Researcher: The target is a KTSC domain-containing protein from an unclassified Mesorhizobium: MPSTAIRNTHYDPSTKILSVWFVPSGARYDYEEVEPETYAAFRAAFSKGQFFNEFVRDRYRFHLVEEGRPRATGF

The starting antibody Fv, with each chain numbered sequentially, is: VH: QVQLVQSGAEVKKPGASVKVSCKASGYTFTDYDIHWVRQAPGQGLEWVGWIIIYLGVTFYAQKFRGRVTMTRDTSISTAYMELSRLRSDDTAVYYCAREPQDNFFNDFDYWGRGTLVTVSS VL: QAVLTQPPSVSGAPGQRVTISCTGSSSNIGAGGFVHWYQQLPGTAPKLLIYGDDERPSGVPDRFSGSKSGTSASLAITGLQAEDEADYYCQSQESSGPTIVFGGGTQLTVL

Predicted structure:
């Protein structure tokens, strides 16, 4: 298990890109060609970290976007 | 400010259906999922199900499968829960509650005021 | 009938400390499921009080705190005040799916 936790995610079903922001760095990676079904399963998973490591990290092409600043939620 | 405005109280006979609405404002509707939770008079909270708003994908508690349908209309920022083949033990206040899609706690950070559904003969 | 077990009621005098337990199982809290707490004032909707076992949302006083150990969680309220009189619910998730589970609720009376 990586020492870096996931801060937040964003999924765009039209592009099939799953964006993932990691702590503590805040680095953003975009994972390509992620099916909507995979994202729905990710959202339903009991352990999002374990799901990511098993079904996303090594399953999809990805690229570093460097710094993303998306907010987790608006309060 | 965040608001989840639910439709008004309903009185139904056994065997009927009810459709409760939950209109969101003050935030980006597709950034949050909607859960439905009910509370029978004098009783505790009971989870009914969940809709991923952005995708329209649903998950239902086993007890309600086959009787519940959750939908949404993103053009009017509204979620719906329909419960069919009503019986007297479906009498409850039905709440919509939002969950941030980008955190991983499954906490419900804002709740509607509830919709009382009464099922009586 | 509630998956998580809470005492039906607790009471305390103003200024005292009370705790409310939430007992789950190896399939939820014991599997690492997060515990959240809600306060429900009479005639109102629940309000998020504690999330992620021990985090307080903005606006919740620090006299409310949460903890988790093994298959159980606890909500502590110090400096008890009359406005704390409410029902309190714990929440977690089953490890086998996207099922959300609640405790049966605890009625807190301030004497």
């Amino acid at each position: 298990m990586p020492s870096t936790a996931i801060r937040n995610t964003h999924y765009d079903p039209s592009t099939k890109i799953l964006s993932v922001w990691f702590v503590p760095s805040g680095a953003r990676y975009d994972y390509e060609e992620v099916e909507p079904e995979t994202y729905a399963a990710f959202r339903a998973a009991f352990s999002k970290g374990q799901f990511f490591n098993e079904f996303v990290r090594d399953r999809y092409r990805f690229h570093l976007v460097e710094e993303g600043r998306p907010r987790a939620t608006g309060f | 400010q965040v608001q989840l405005v639910q439709s008004g109280a309903e009185v139904k006979k056994p065997g009927a259906s009810v459709k409760v609405s939950c209109k969101a404002s003050g935030y980006t509707f597709t950034d949050y999922d909607i859960h439905w939770v009910r509370q029978a008079p004098g009783q505790g909270l009971e989870w009914v199900g969940w809709i991923i708003i952005y995708l329209g994908v649903t998950f239902y508690a086993q007890k309600f499968r086959g009787r519940v349908t959750m939908t949404r209309d993103t053009s009017i920022s509204t979620a719906y829960m329909e419960l069919s083949r009503l019986r007297s033990d479906d009498t409850a206040v039905y709440y919509c509650a939002r969950e941030p899609q980008d955190n991983f706690f499954n906490d419900f950070d804002y709740w509607g005021r509830g919709t009382l559904v009464t099922v009586s003969s | 009938q509630a998956v998580l077990t809470q005492p039906p009621s607790v009471s305390g005098a103003p200024g005292q400390r009370v705790t409310i337990s939430c007992t789950g199982s190896s399939s939820n809290i014991g599997a690492g499921g997060f515990v959240h707490w809600y306060q429900q004032l009479p005639g109102t909707a629940p309000k998020l009080l504690i999330y992620g076992d021990d985090e307080r949302p903005s606006g919740v006083p620090d006299r409310f705190s949460g903890s988790k150990s093994g298959t159980s969680a606890s909500l502590a309220i110090t400096g008890l005040q009359a406005e704390d009189e409410a029902d309190y619910y714990c929440q977690s998730q089953e490890s086998s799916g996207p099922t959300i589970v609640f405790g049966g609720g605890t009625q807190l009376t301030v004497l």

Modeller: All the structures and binding outcomes here are computed predictions, and none has been measured.

Researcher: Suppose the starting parent acquires heavy tyrosine 54 to phenylalanine and light serine 95 to glycine. Which way does binding move?

Modeller: Probably nowhere, so the parent stays. Heavy Phe54 keeps the contact with target Pro13 and adds Tyr11 and Tyr39, while light Gly95 largely lets go of target Phe46. Heavy Leu55 loses target Pro13, and heavy Gln101 loses a backbone hydrogen bond with target Arg43. Gains and losses may cancel.

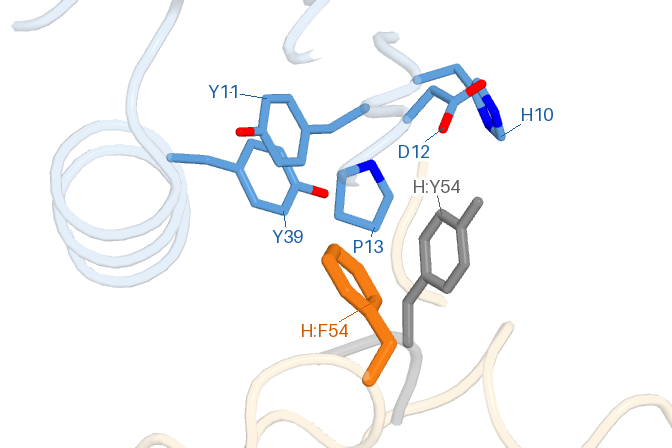
Heavy tyrosine 54 to phenylalanine, with the old side chain gray, the new one orange, and target residues including Tyr11, Pro13 and Tyr39 blue. Dashes in these pictures mark polar contacts in a single prediction; some don't hold up in repeat predictions, and the text doesn't count them.

Researcher: How would binding shift with heavy isoleucine 52 to tryptophan?

Modeller: It would likely weaken sharply. Heavy Ile52 rests against Ala40 and Arg43 on a target helix. The variant has no reliable placement, so I can only infer that the indole is too bulky there.

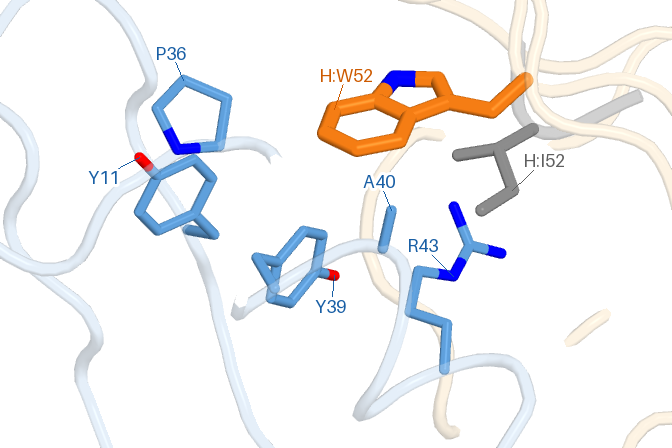
Heavy isoleucine 52 to tryptophan, with target Tyr39, Ala40 and Arg43.

Researcher: How does a design with heavy phenylalanine 59 to valine and light glutamate 94 to tyrosine fare?

Modeller: It is predicted to fare far worse. In the parent, heavy Phe59 covers target Ala44 and light Glu94 grazes target Phe46. Valine may be too short to cover the alanine, but the new arrangement is uncertain and either replacement could be responsible.

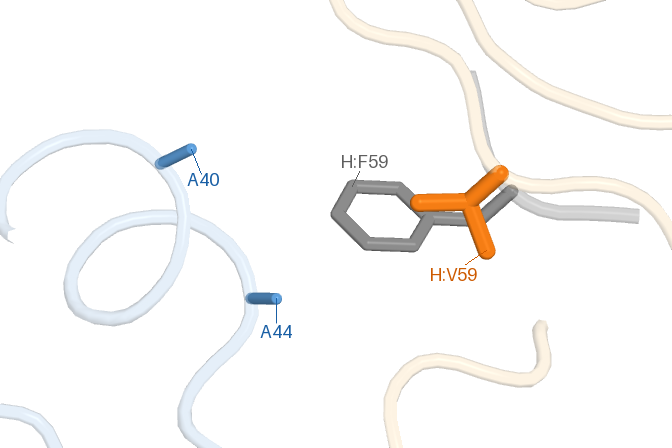
Heavy phenylalanine 59 to valine, with target Ala40 and Ala44.

Researcher: If the parent acquires heavy tryptophan 50 to phenylalanine, where does binding go?

Modeller: Downward, most likely. Heavy Trp50 lies across target Arg43 and Ala44. A smaller ring may cover that stretch less well, though its contacts cannot be predicted with confidence.

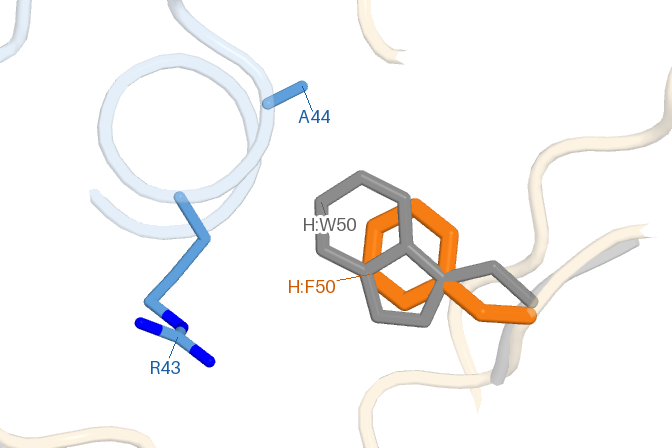
Heavy tryptophan 50 to phenylalanine, with target Arg43 and Ala44.

Researcher: What would light serine 95 to phenylalanine do to binding?

Modeller: It would probably weaken it. Light Ser95 sits against target Phe46. Two aromatic rings can pack well together, but no dependable binding geometry emerges here, perhaps because there is too little room.

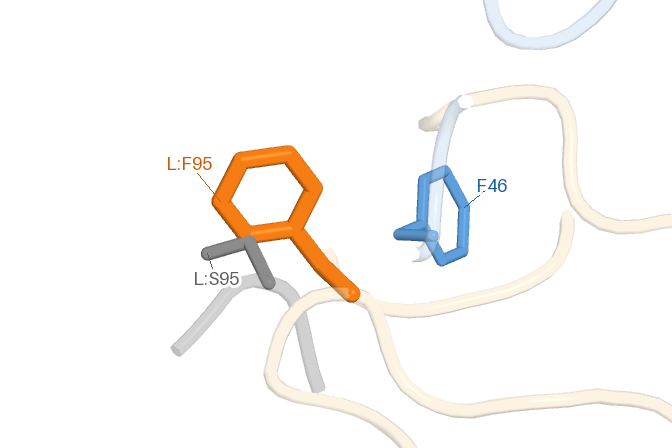
Light serine 95 to phenylalanine, with target Phe46.

Researcher: How does light glutamine 93 to arginine, with light serine 95 to glycine, compare with the parent?

Modeller: It is expected to fare about equally, and neither replacement is kept. Light Arg93 retains glutamine's contact with target Phe46 and adds hydrogen bonds to the backbone of target Ala44 and Ala45. Light Gly95 gives up most of serine's contact with that phenylalanine, which may offset the new bonds.

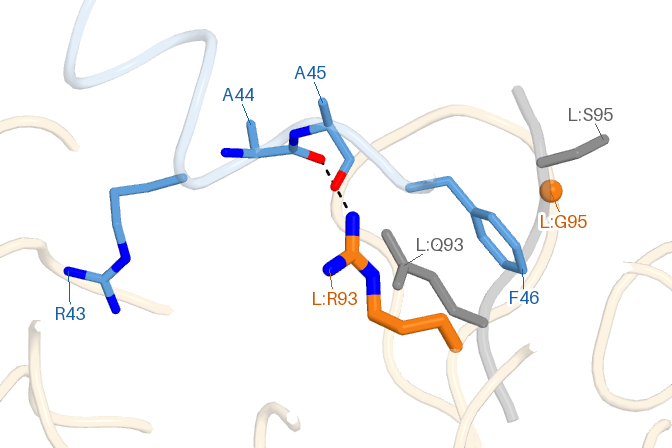
Light glutamine 93 to arginine and serine 95 to glycine, with target Ala44, Ala45 and Phe46.

Researcher: Which direction does binding take with heavy aspartate 102 to tyrosine and light serine 95 to tryptophan?

Modeller: Steeply downward, most likely. Heavy Asp102 meets Asn8 on a target strand, and light Ser95 meets target Phe46. Both replacements add bulk, so crowding is plausible, but the modelled complex is too uncertain to show where.

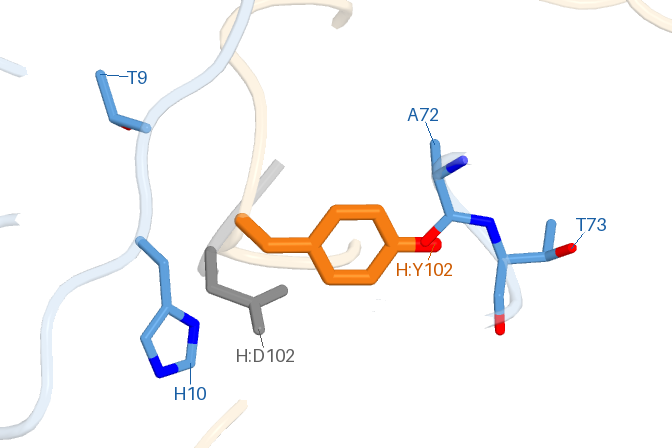
Heavy aspartate 102 to tyrosine, with the old binder laid onto the new pose and target Thr9, His10, Ala72 and Thr73 drawn.

Researcher: How would binding respond to heavy leucine 55 to phenylalanine plus light serine 95 to glycine?

Modeller: It would likely weaken. Heavy Leu55 nestles among target Pro13, Tyr39 and Ala40, while light Ser95 touches target Phe46. The variant's contacts are unresolved. The glycine also appears in two neutral designs, which casts suspicion on the rigid ring without isolating it.

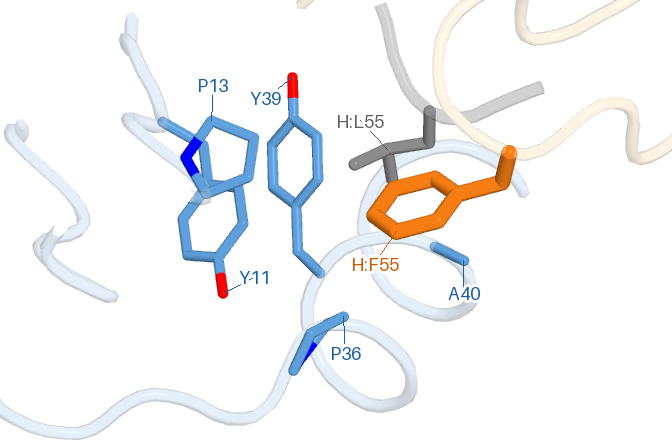
Heavy leucine 55 to phenylalanine, with target Pro13, Tyr39 and Ala40.

Researcher: How does light serine 95 to tryptophan fare alone?

Modeller: Worse, by prediction. As with phenylalanine, a large ring replaces serine beside target Phe46 and the binder has no trustworthy placement. The drop is smaller than when heavy Tyr102 accompanies it, suggesting that the tyrosine adds harm in that pair.

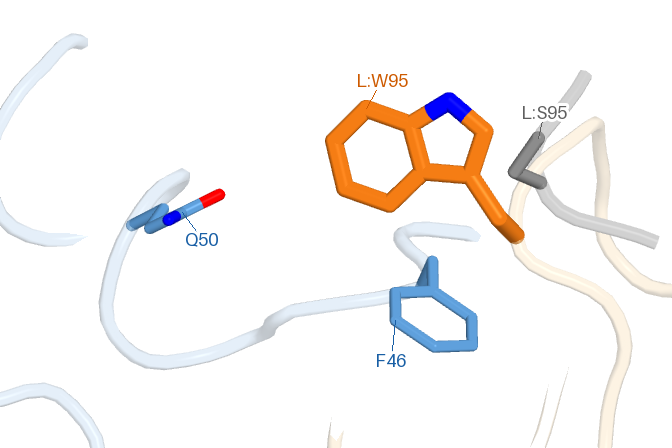
Light serine 95 to tryptophan, with target Phe46 and Gln50.

Researcher: Suppose the parent acquires heavy tyrosine 54 to asparagine and light glycine 32 to serine. Which way does binding move?

Modeller: Upward, most likely, and this design becomes the parent. Heavy Asn54 still touches target Pro13, and its amide hydrogen-bonds to the backbone of target Tyr11. Heavy Asp31 also gains a hydrogen bond to target His10. Light position 32 only brushes target Phe46 before and after. The new polar contacts along the strand could explain the gain, but neither replacement is seen alone.

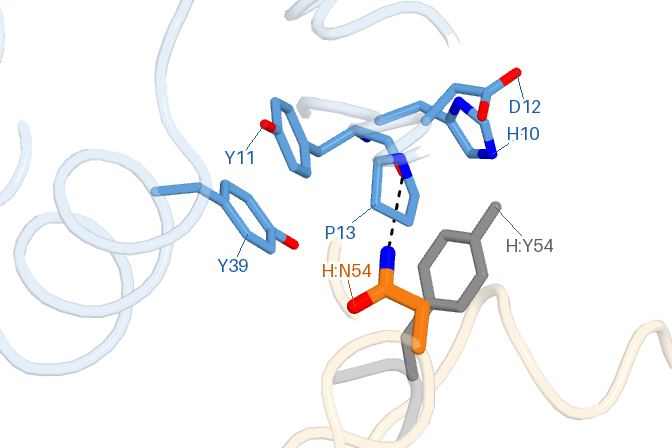
Heavy tyrosine 54 to asparagine, with target His10, Tyr11 and Pro13.

Researcher: How would binding shift if this parent took on heavy aspartate 102 to proline?

Modeller: It would probably not shift, so aspartate stays. Its packing against target Asn8 gives way to glancing contact with target Arg7 and Asn8. The loop seems to tolerate both a stiffer backbone and the loss of the charge.

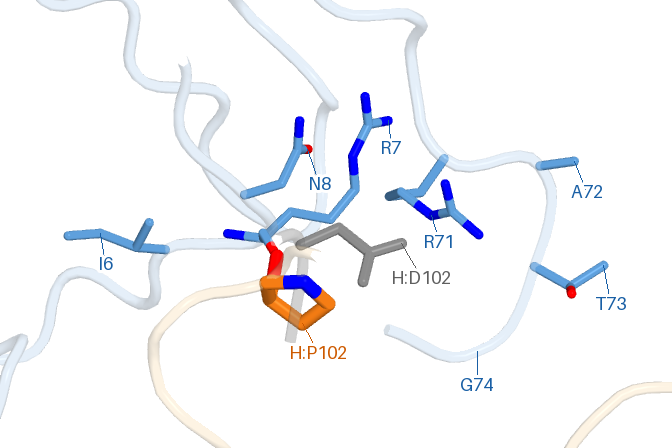
Heavy aspartate 102 to proline, with target residues including Arg7 and Asn8.

Researcher: Briefly, how does light glutamine 93 to isoleucine fare?

Modeller: It is expected to fare worse. Both side chains lie against target Phe46, so the contacts do not explain the loss. The tolerance of arginine in an earlier pair hints that a long polar side chain suits this position better than a branched, hydrophobic one.

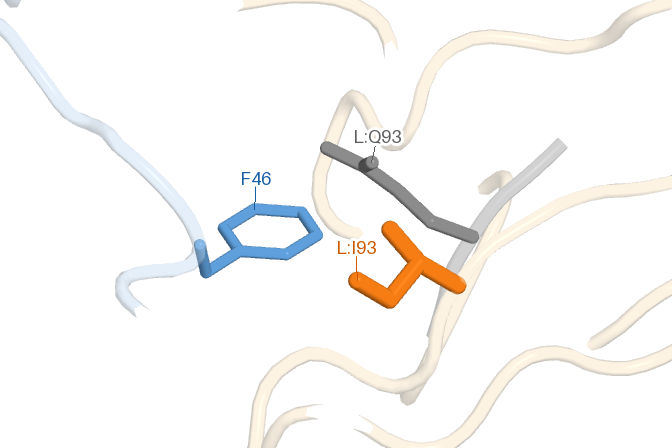
Light glutamine 93 to isoleucine, with target Phe46.

Researcher: Where does binding go with heavy tryptophan 50 to serine and light serine 32 to lysine?

Modeller: Downward, most likely. Heavy Ser50 holds no consistent contact where tryptophan covers target Arg43 and Ala44. Light Lys32, like the serine, only skims target Phe46. Lost packing fits the result for heavy Phe50, although the lysine may contribute.

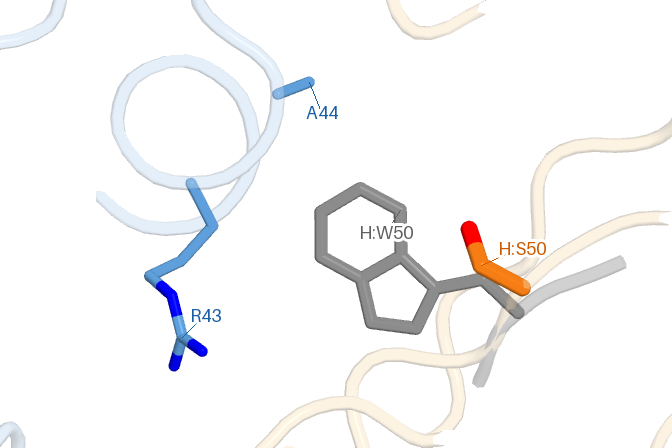
Heavy tryptophan 50 to serine, with target Arg43 and Ala44.

Researcher: How would binding change with heavy phenylalanine 104 to isoleucine?

Modeller: It would probably strengthen, and this design becomes the parent. Phenylalanine contacts target Ile6 and Lys48, whereas isoleucine keeps only Lys48. Heavy Asp31 also loses its bond to target His10, and heavy Asp102 its packing against target Asn8. These losses do not account for a gain; perhaps the smaller hydrophobic side chain fits with less strain.

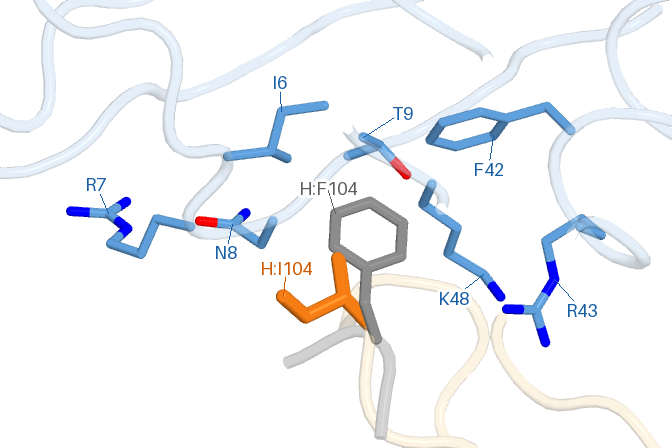
Heavy phenylalanine 104 to isoleucine, with target Ile6, Phe42 and Lys48.

Researcher: How does heavy asparagine 54 to isoleucine compare with that parent?

Modeller: It is predicted to fare about equally, so asparagine stays. Isoleucine keeps the contact with target Pro13 but cannot make the side-chain hydrogen bond to the target's Tyr11 backbone. Heavy Leu55 now leans on that tyrosine, possibly compensating. The bond therefore looks dispensable.

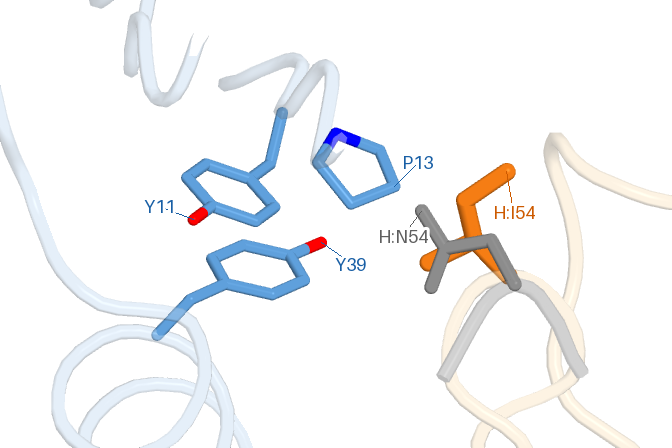
Heavy asparagine 54 to isoleucine, with target Tyr11, Pro13 and Tyr39.

Researcher: If the parent acquires heavy aspartate 102 to proline and light serine 95 to threonine, which way does binding move?

Modeller: Upward, most likely, and both are kept. Heavy position 102 trades a backbone hydrogen bond with target Thr9 for packing against target Arg7 and Asn8, while heavy Asn103 gains hydrogen bonds to that threonine's backbone and side chain. Light Thr95 keeps serine's contact with target Phe46. Heavy Leu55 gains target Tyr11 and loses Ala40. Hydrogen bonds involving backbone disappear between heavy Gln101 and target Arg43, and between light Gln93 and target Ala44.

Proline may settle the loop against the strand, but alone it is neutral in an earlier parent. The gain could come from the threonine, the pairing, or proline acting alongside heavy Ile104.

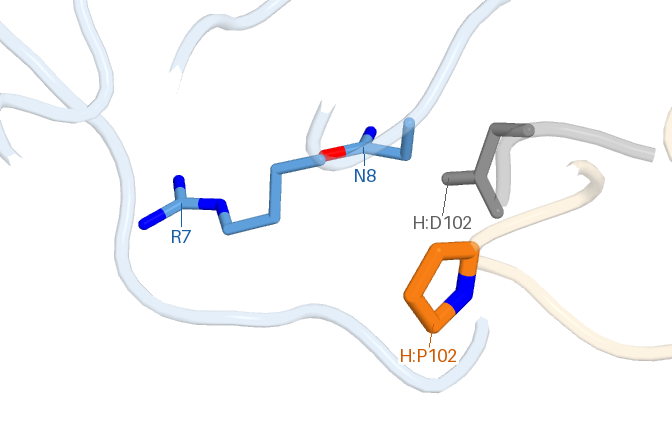
Heavy aspartate 102 to proline, with the old binder laid onto the new pose and target Arg7 and Asn8 drawn.

Researcher: Which design ranks highest overall?

Modeller: That one, which is predicted to bind far better than the start. It carries heavy Asn54, Pro102 and Ile104, with light Ser32 and Thr95: VH: QVQLVQSGAEVKKPGASVKVSCKASGYTFTDYDIHWVRQAPGQGLEWVGWIIINLGVTFYAQKFRGRVTMTRDTSISTAYMELSRLRSDDTAVYYCAREPQPNIFNDFDYWGRGTLVTVSS VL: QAVLTQPPSVSGAPGQRVTISCTGSSSNIGASGFVHWYQQLPGTAPKLLIYGDDERPSGVPDRFSGSKSGTSASLAITGLQAEDEADYYCQSQETSGPTIVFGGGTQLTVL

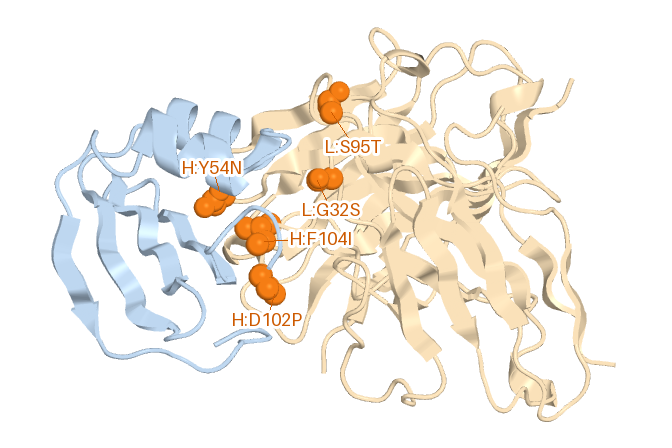
The whole final complex, with the target pale blue, the binder pale orange, and side chains that differ from the start as orange spheres.

Researcher: What does this target want from a binder?

Modeller: The predictions favor close hydrophobic cover of the target helix at Ala40, Arg43 and Ala44, supplied by heavy Trp50, Ile52 and Phe59. Acidic heavy Asp33 and Glu99 form salt bridges with that arginine. Heavy Leu55 fills the neighboring target patch around Pro13 and Tyr39, and heavy position 104 does better with isoleucine than phenylalanine beside target Lys48.

Along the target strand from Arg7 to Tyr11, the favored design offers hydrogen bonds from heavy Asp31, Asn54, Gln101 and Asn103, with packing from heavy Pro102, though position 54 also accepts a hydrophobic residue. Around target Phe46 it places light Ala31, Gln93 and a small side chain at light position 95.

The predictions argue against large rings at heavy 52 or light 95, shrinking heavy Trp50, and isoleucine at light 93. Rings at heavy 55 or 102 and valine at heavy 59 also look unfavorable, though that evidence comes only from paired replacements.